A binder for this site on a bacterial HTH cro/C1-type domain-containing protein has to deal with mixed chemistry. Leucine and tyrosine side chains on the target's helices lie among glutamates, lysines and an arginine, beside an N-terminal loop that begins with methionine. Covering the nonpolar surface also takes water from its polar neighbours, which then need new partners.

The target sequence is: MKTTFGEYIRLLRNKNELTLTQLAAKLDLDSANLSKIENGKRDFDEKRLPKLAKIFKLNLTELRNEYVTDQIGKHIYETNCTKQLLQVAEEKAEYRRKLNKTLQA

The starting antibody Fv is: VH: QVHLVQSGAEVKEPGSSVTVSCKASGGSLYEYTISWVRQAPGQGLEWMGGISLLRDKRTSAQRFQGRVTFTADESTTTVYMDLSSLRSDDTAVYYCARAKLKFAFALKDESEEDRYSWGQGTLVTVSS VL: EIVMTQSPATLSLSSGERATLSCRASRSVGSDLAWYQQKPGQAPRLLIYDASNRATGFSARFAGSGSGTEFTLTISSLQSEDSAIYYCQQYVDGLLLTFGQGTKVEIK

Here is the predicted structure of the unmutated complex.
């Protein structure tokens, strides 16, 4: 079954027997803000991923991949992005990679 | 591995209520959804509803709305199904079953054997 | 609600024959499909998960395939112990489940 990044945070919190208030304090958030993040009502700040990984002793690269795929999925849903449009988006991403190589040369 | 152990068989009168318990062991209730499925004699499998602690969500099949309630006790890792206003056609074996929640790149939750597991079943007989 | 439709209702075959069971979903379920085997007087037993992955304890004679709305369970060489009712079941969101009505497999 597929999940959201907020649901992943909530799973980590409950498995480690942390209250909403306890985890929010560790992340420098208030508990209402963390509650909205867990419920998918607010985005988790990417800048806090290293701290989240440290709290739960996670691999940061894997955690960042989980976060990024959820953010992409959310945007696809919110925009009603079609499969055809996703193909164009990948082509634009490849063009940006080529531009970056040219600028570095 | 999560093992699901259900409460024992019950004989009930029409109009009464029954509560079937489903105790999970060997895992976290937050990693799974718990669903309830019944099977009347000689009939197919009928989903009744279920509970997700992670999503704080309870849902039931439309035909049972108003009659079925799902609850959980985290301290005992037990999920309960309460069915009220029993009728003779509620005679069935009642199963709890679990399904694992998946996370794409947080890779330690892989277990094909935990995809779905079922309790042993609870026979509820509603006398006529 | 996602309706699961199985065909045929009954499949009567000789030992050693290939059995093909079909399951159709009213909307796409991706690969979130399971098959169960149920013998008389027993609880259902998970046979296939994620459309094509065989559960532990089942022979390689059992194979699941398909995605989206069309799924197939194949038993490559039917044995007497394979006589059972087979159910397909979707789990797209993991909480709202639906089952097909079952296919009974018999040995002539």
């Amino acid at each position: 079954m597929k999940t959201t990044f907020g649901e992943y945070i909530r799973l980590l919190r409950n498995k480690n027997e942390l209250t909403l208030t306890q985890l929010a304090a560790k992340l420098d958030l208030d508990s209402a803000n963390l509650s909205k993040i867990e419920n998918g009502k607010r985005d988790f700040d990417e800048k806090r991923l290293p701290k989240l990984a440290k709290i739960f002793k996670l691999n940061l690269t894997e955690l960042r991949n989980e976060y990024v795929t959820d953010q992409i999925g959310k945007h696809i849903y919110e925009t009603n992005c079609t499969k055809q449009l996703l193909q164009v988006a990948e082509e634009k991403a490849e063009y940006r990679r080529k531009l970056n190589k040219t600028l570095q040369a | 591995q999560v093992h699901l152990v259900q409460s024992g068989a019950e004989v009930k009168e029409p109009g009464s209520s029954v509560t079937v318990s489903c105790k999970a062991s060997g895992g976290s209730l937050y990693e799974y959804t718990i669903s309830w499925v019944r099977q009347a004699p000689g009939q197919g499998l009928e989903w009744m509803g279920g509970i997700s602690l992670l999503r704080d969500k309870r849902t039931s099949a439309q035909r049972f709305q108003g009659r079925v309630t799902f609850t959980a006790d985290e301290s005992t890792t037990t999920v309960y199904m309460d069915l009220s206003s029993l009728r003779s056609d509620d005679t069935a074996v009642y199963y709890c079953a679990r399904a694992k929640l998946k996370f794409a790149f947080a890779l330690k939750d892989e277990s094909e054997e935990d995809r779905y597991s079922w309790g042993q079943g609870t026979l509820v007989t509603v006398s006529s | 609600e996602i309706v699961m439709t199985q065909s045929p209702a009954t499949l009567s075959l000789s030992s050693g024959e290939r059995a093909t069971l079909s399951c159709r979903a009213s909307r796409s379920v991706g690969s979130d499909l399971a098959w169960y085997q149920q013998k008389p007087g027993q609880a259902p037993r998970l046979l296939i998960y994620d459309a094509s992955n065989r559960a532990t304890g089942f022979s390689a004679r059992f194979a699941g395939s398909g995605s989206g709305t069309e799924f197939t369970l194949t038993i490559s060489s039917l044995q007497s112990e394979d006589s059972a009712i087979y159910y397909c079941q979707q789990y797209v969101d993991g909480l709202l489940l639906t089952f097909g009505q079952g296919t009974k497999v018999e040995i002539k």

Heavy- and light-chain residues carry the prefixes H: and L: and are numbered sequentially along each chain; unprefixed residues belong to the target. All structures and outcomes here come from computed predictions of the interface, not from measurements. Each mutant is compared with the parent, the best design so far.

At the start, CDR-H1 meets Leu11, Asn14 and Lys15, while CDR-H2 touches Lys2, Glu7, Arg10 and Leu11. CDR-H3 reaches from Met1 across Tyr8 to the helix bearing Glu66.

H:Tyr30Asn, in CDR-H1, ranks worse than the parent. The tyrosine rests against Asn14, whereas the mutant cannot be placed with confidence. A short amide probably cannot supply the broad packing surface of a ring, and the tyrosine stays.

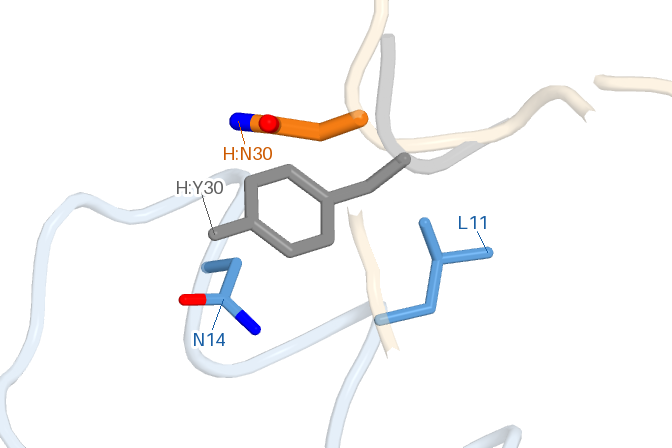
H:Tyr30Asn is overlaid on the parent's pose, with the old side chain gray, the new one orange, and target Leu11 and Asn14 blue. Each close-up shows one of several predicted models, with close polar atoms joined by dashes; some don't hold up in repeat predictions, and the text doesn't count them.

H:Phe103Trp with H:Phe105Arg, both in CDR-H3, is predicted to be harmful. In the parent, H:Phe103 covers Thr3, Tyr8 and Leu11, and H:Phe105 lies along Asn65, Glu66 and Thr69, with a hydrogen bond from its backbone to Glu66. The mutant has no reliable pose and is dropped. Extra bulk at the first position, or a charge replacing the ring at the second, could be responsible.

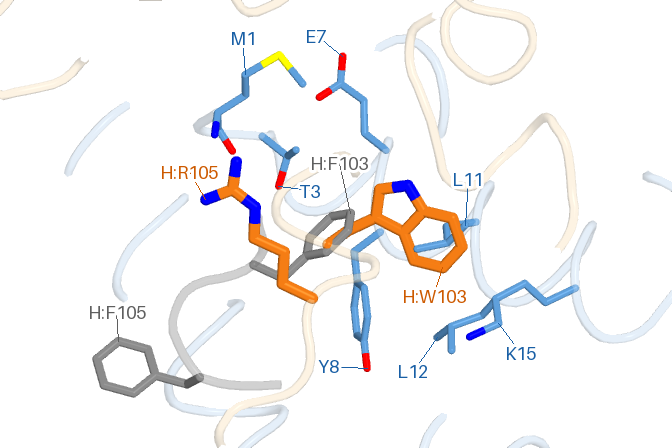
H:Phe103Trp and H:Phe105Arg are overlaid on the parent's pose, with target residues including Thr3, Tyr8 and Leu11.

H:Ala106Val with H:Leu107Ser, further along CDR-H3, is a predicted gain. The alanine touches Tyr8 and hydrogen-bonds to Glu66 through its backbone. Valine lacks that bond here but packs against Glu62, Leu63 and Glu66 as well as Tyr8, and H:Phe103 gains contact with Glu7. Neither residue at H:107 touches the target steadily. The branched valine plausibly fills space that alanine leaves open, although the two effects cannot be separated. Both edits enter the parent.

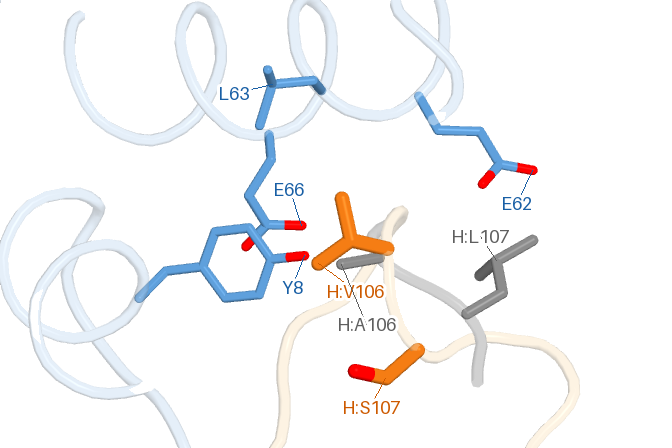
H:Ala106Val and H:Leu107Ser are shown with target Tyr8, Glu62, Leu63 and Glu66.

L:Asp32Glu, in CDR-L1, ranks about level with the parent. The longer acid keeps the salt bridge to Lys2 and adds a hydrogen bond to the backbone of Met1. Such a bond may do little more than replace one to water, and the edit is not kept.

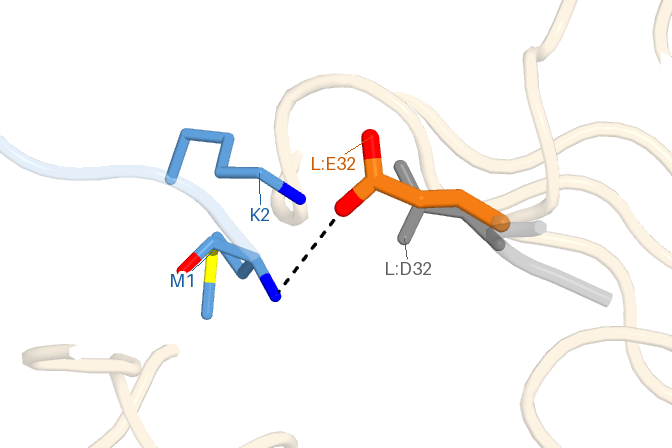
L:Asp32Glu is shown with target Met1 and Lys2.

H:Leu101Ile, in CDR-H3, is expected to give a stronger binder. Leucine lies against Met1 and Thr3, while isoleucine only grazes Thr3. The backbone of H:Val106 gains a hydrogen bond to Glu66, but H:Lys102 loses its backbone bonds to Met1 and Thr3, and H:Arg55 stops packing against Glu7. These contacts do not readily explain the gain; branching nearer the backbone may favor a slightly different loop shape. The edit is carried forward.

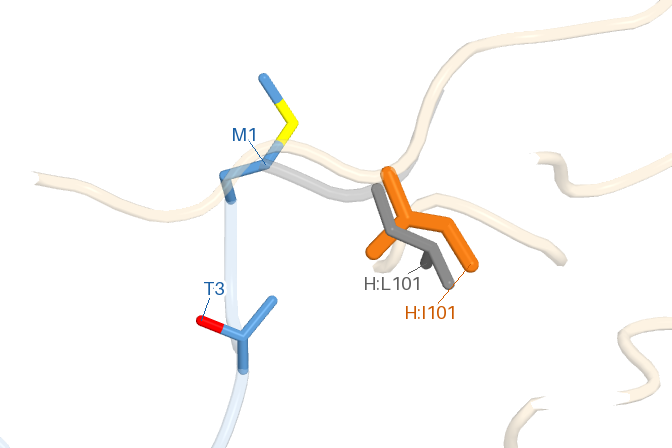
H:Leu101Ile is shown with target Met1 and Thr3.

H:Tyr30Trp with H:Phe105Trp is predicted to be harmless, though no improvement. H:Trp30 keeps the contact with Asn14 and reaches Arg10. H:Trp105 retains the phenylalanine's contacts and adds a hydrogen bond to Thr69, while H:Ile101 comes against Met1. Both sites appear to accept a larger ring, but added contacts need not improve a design. The parent is unchanged.

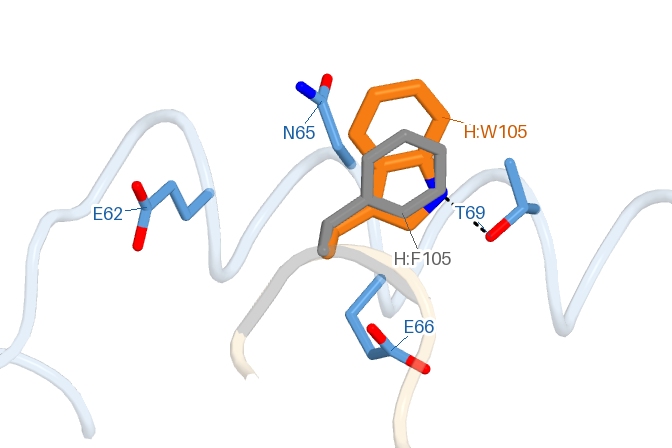
H:Phe105Trp is shown with target Glu62, Asn65, Glu66 and Thr69.

H:Glu31Trp with H:Phe103Ala ranks far worse. In the parent, H:Glu31 of CDR-H1 lies against Leu11 and Lys15, and H:Phe103 now spans Thr3, Glu7, Tyr8, Leu11 and Glu66. The mutant's placement is uncertain. Alanine would likely leave a hollow in the middle of the interface, though the bulky tryptophan may also fit poorly. Neither edit is kept.

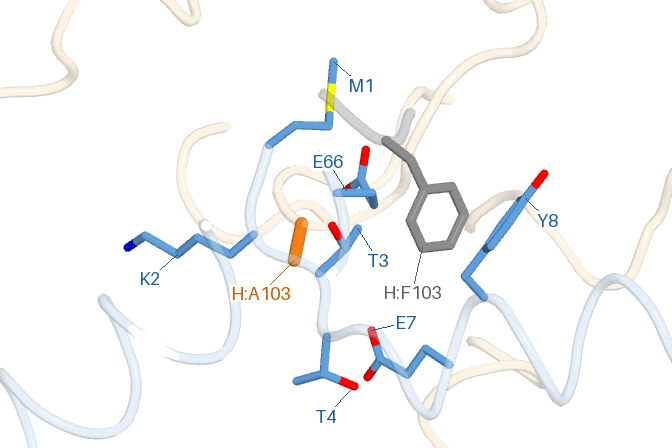
H:Phe103Ala is overlaid on the parent's pose, with target residues including Thr3, Glu7, Tyr8 and Glu66.

H:Tyr30Glu with H:Lys102Met brings a large predicted loss. The original side chains meet Asn14 and Met1 respectively, and no dependable pose emerges for their replacements. Losing the ring at H:30 fits the earlier asparagine result, but removing a charge from CDR-H3 may matter too. The parent stands.

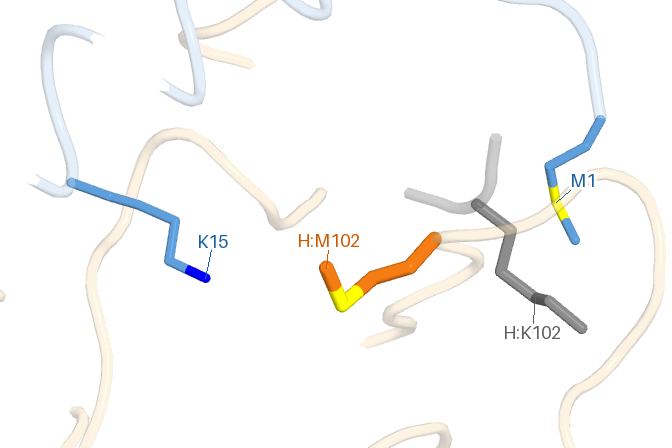
H:Lys102Met is overlaid on the parent's pose, with target Met1 and Lys15.

The mutant carrying H:Tyr30Lys and H:Phe103Leu is expected to be a much weaker binder. It gives up the ring against Asn14 and the ring against Tyr8 and Leu11, and its own contacts cannot be assigned. Leucine is hydrophobic but lacks phenylalanine's flat face, which may count here, although the lysine alone might explain the loss. Both edits are discarded.

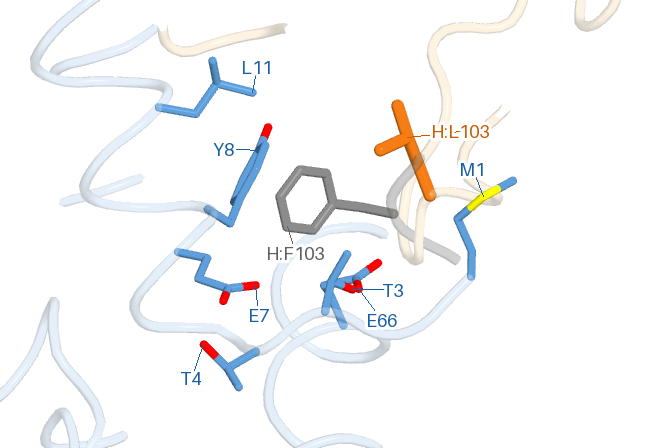
H:Phe103Leu is overlaid on the parent's pose, with target residues including Thr3, Tyr8, Leu11 and Glu66.

L:Asp32Glu, tried on the current parent, again makes little predicted difference. Here the aspartate has no persistent target contact, and glutamate restores a salt bridge to Lys2. That ion pair seems to be worth little, and the aspartate stays.

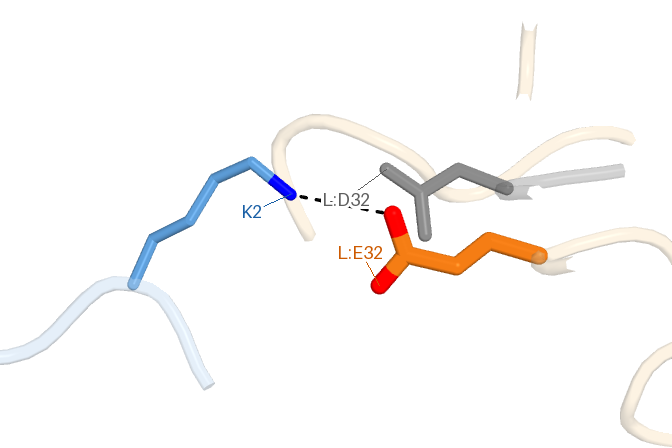
L:Asp32Glu is shown with target Lys2.

H:Ser28Asp with H:Phe105Lys is predicted to be very harmful. H:Ser28, in CDR-H1, only brushes Lys15, while H:Phe105 lies along the Glu66 helix. Each new charge looks complementary to a target neighbour, yet the mutant has no trustworthy pose and is set aside. Charge pairing may be a poor substitute for ring packing, though the aspartate's share is unknown.

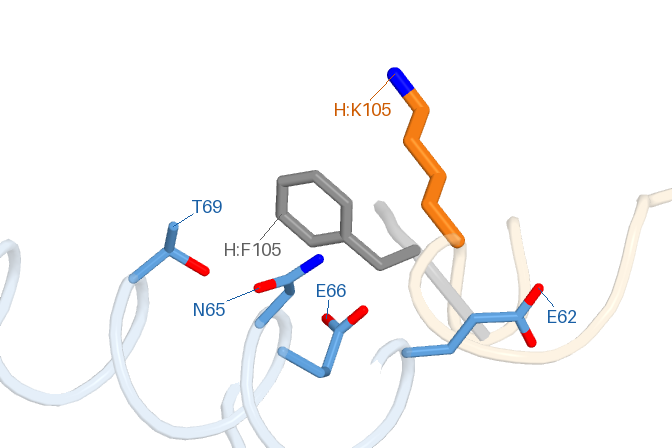
H:Phe105Lys is overlaid on the parent's pose, with target Glu62, Asn65, Glu66 and Thr69.

H:Tyr30Asn with H:Lys102Arg ranks far worse and is not kept. The parent's contacts with Asn14 and Met1 give way to an uncertain placement. Because the asparagine edit is unfavorable on its own in the starting design, this mutant cannot show whether arginine, which preserves the charge, is tolerated.

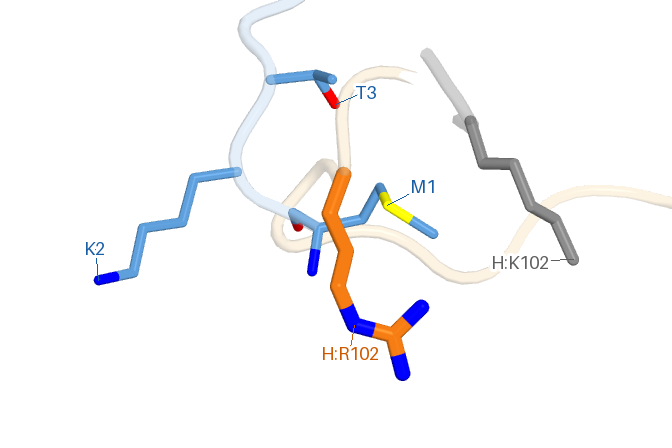
H:Lys102Arg is overlaid on the parent's pose, with target Met1, Lys2 and Thr3.

H:Phe105Leu, on its own, is a large predicted loss. Phenylalanine covers Asn65, Glu66 and Thr69, whereas leucine cannot be positioned reliably. With tryptophan tolerated, and arginine and lysine seen only in losing pairs, this suggests that the helix needs a broad aromatic face and that hydrophobicity alone is insufficient. The phenylalanine stays.

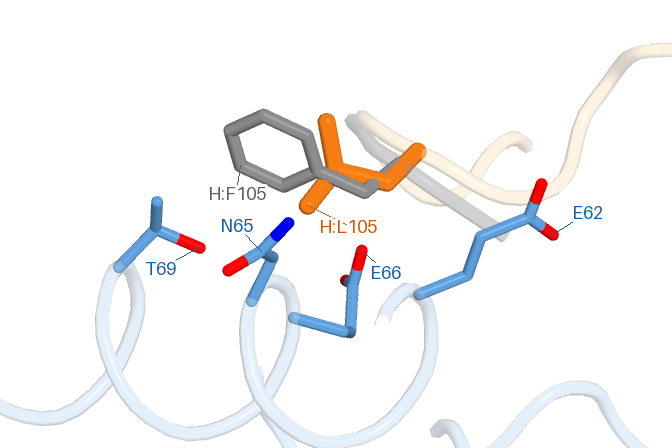
H:Phe105Leu is shown with target Glu62, Asn65, Glu66 and Thr69.

H:Tyr30Trp with H:Ser52Leu is predicted to be helpful. Tryptophan maintains the packing against Asn14. In CDR-H2, the serine has no lasting target contact, but leucine reaches Met1. H:Arg55 and H:Ile101 also settle against Met1, and H:Ser28 against Lys15. A nonpolar cluster around the methionine is a plausible cause, although neither edit is tested alone. Both are kept.

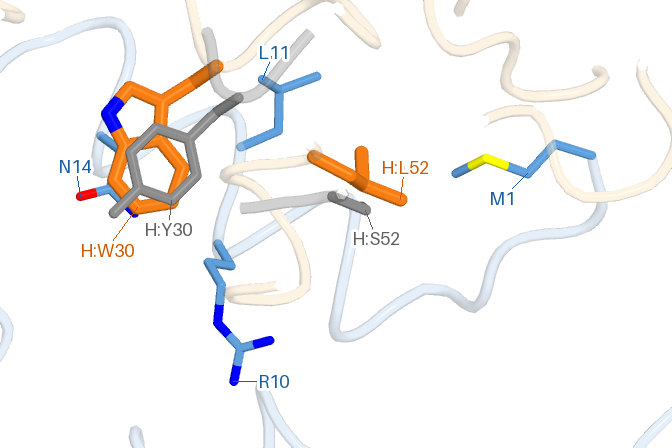
H:Tyr30Trp and H:Ser52Leu are shown with target Met1, Arg10, Leu11 and Asn14.

This mutant is the best design overall. It carries H:Tyr30Trp, H:Ser52Leu, H:Leu101Ile, H:Ala106Val and H:Leu107Ser, ranks far better than the start, and has a confidently predicted interface.

Its sequence is: VH: QVHLVQSGAEVKEPGSSVTVSCKASGGSLWEYTISWVRQAPGQGLEWMGGILLLRDKRTSAQRFQGRVTFTADESTTTVYMDLSSLRSDDTAVYYCARAKIKFAFVSKDESEEDRYSWGQGTLVTVSS VL: EIVMTQSPATLSLSSGERATLSCRASRSVGSDLAWYQQKPGQAPRLLIYDASNRATGFSARFAGSGSGTEFTLTISSLQSEDSAIYYCQQYVDGLLLTFGQGTKVEIK

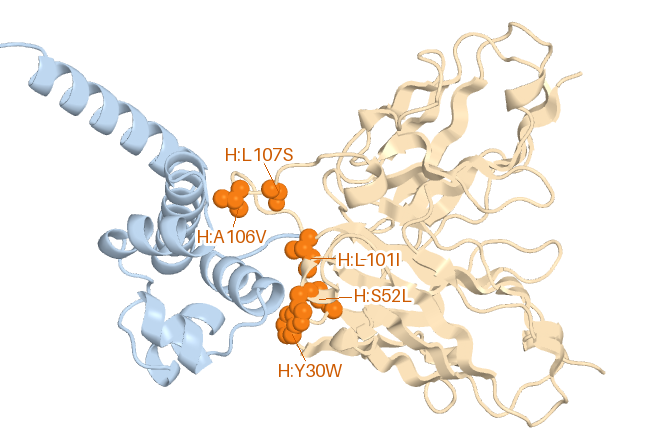
The final complex is shown with the target pale blue, the binder pale orange, and side chains that differ from the start as orange spheres.

For this target, the predictions favor a heavy-chain interface built on aromatic packing. The clearest cases are a ring at H:105 against Asn65, Glu66 and Thr69, and tyrosine or tryptophan at H:30 against Asn14. Phenylalanine at H:103, over Tyr8 and Leu11, and lysine at H:102 are prudent to keep, though their replacements appear only in paired edits. Around the rings, the favored design uses aliphatic side chains: valine at H:106 against Tyr8 and Glu62, alongside serine at H:107, and leucine at H:52 and isoleucine at H:101 against Met1. It meets the target's charges with H:Glu31 at Lys15, H:Arg55 at Glu7, the H:Leu54 backbone at Arg10, and the backbone of H:104 to H:106 at Glu66. The predictions argue against trading interface rings for small, aliphatic or charged side chains, even beside an opposite charge, and show no clear reward for a light-chain salt bridge to Lys2.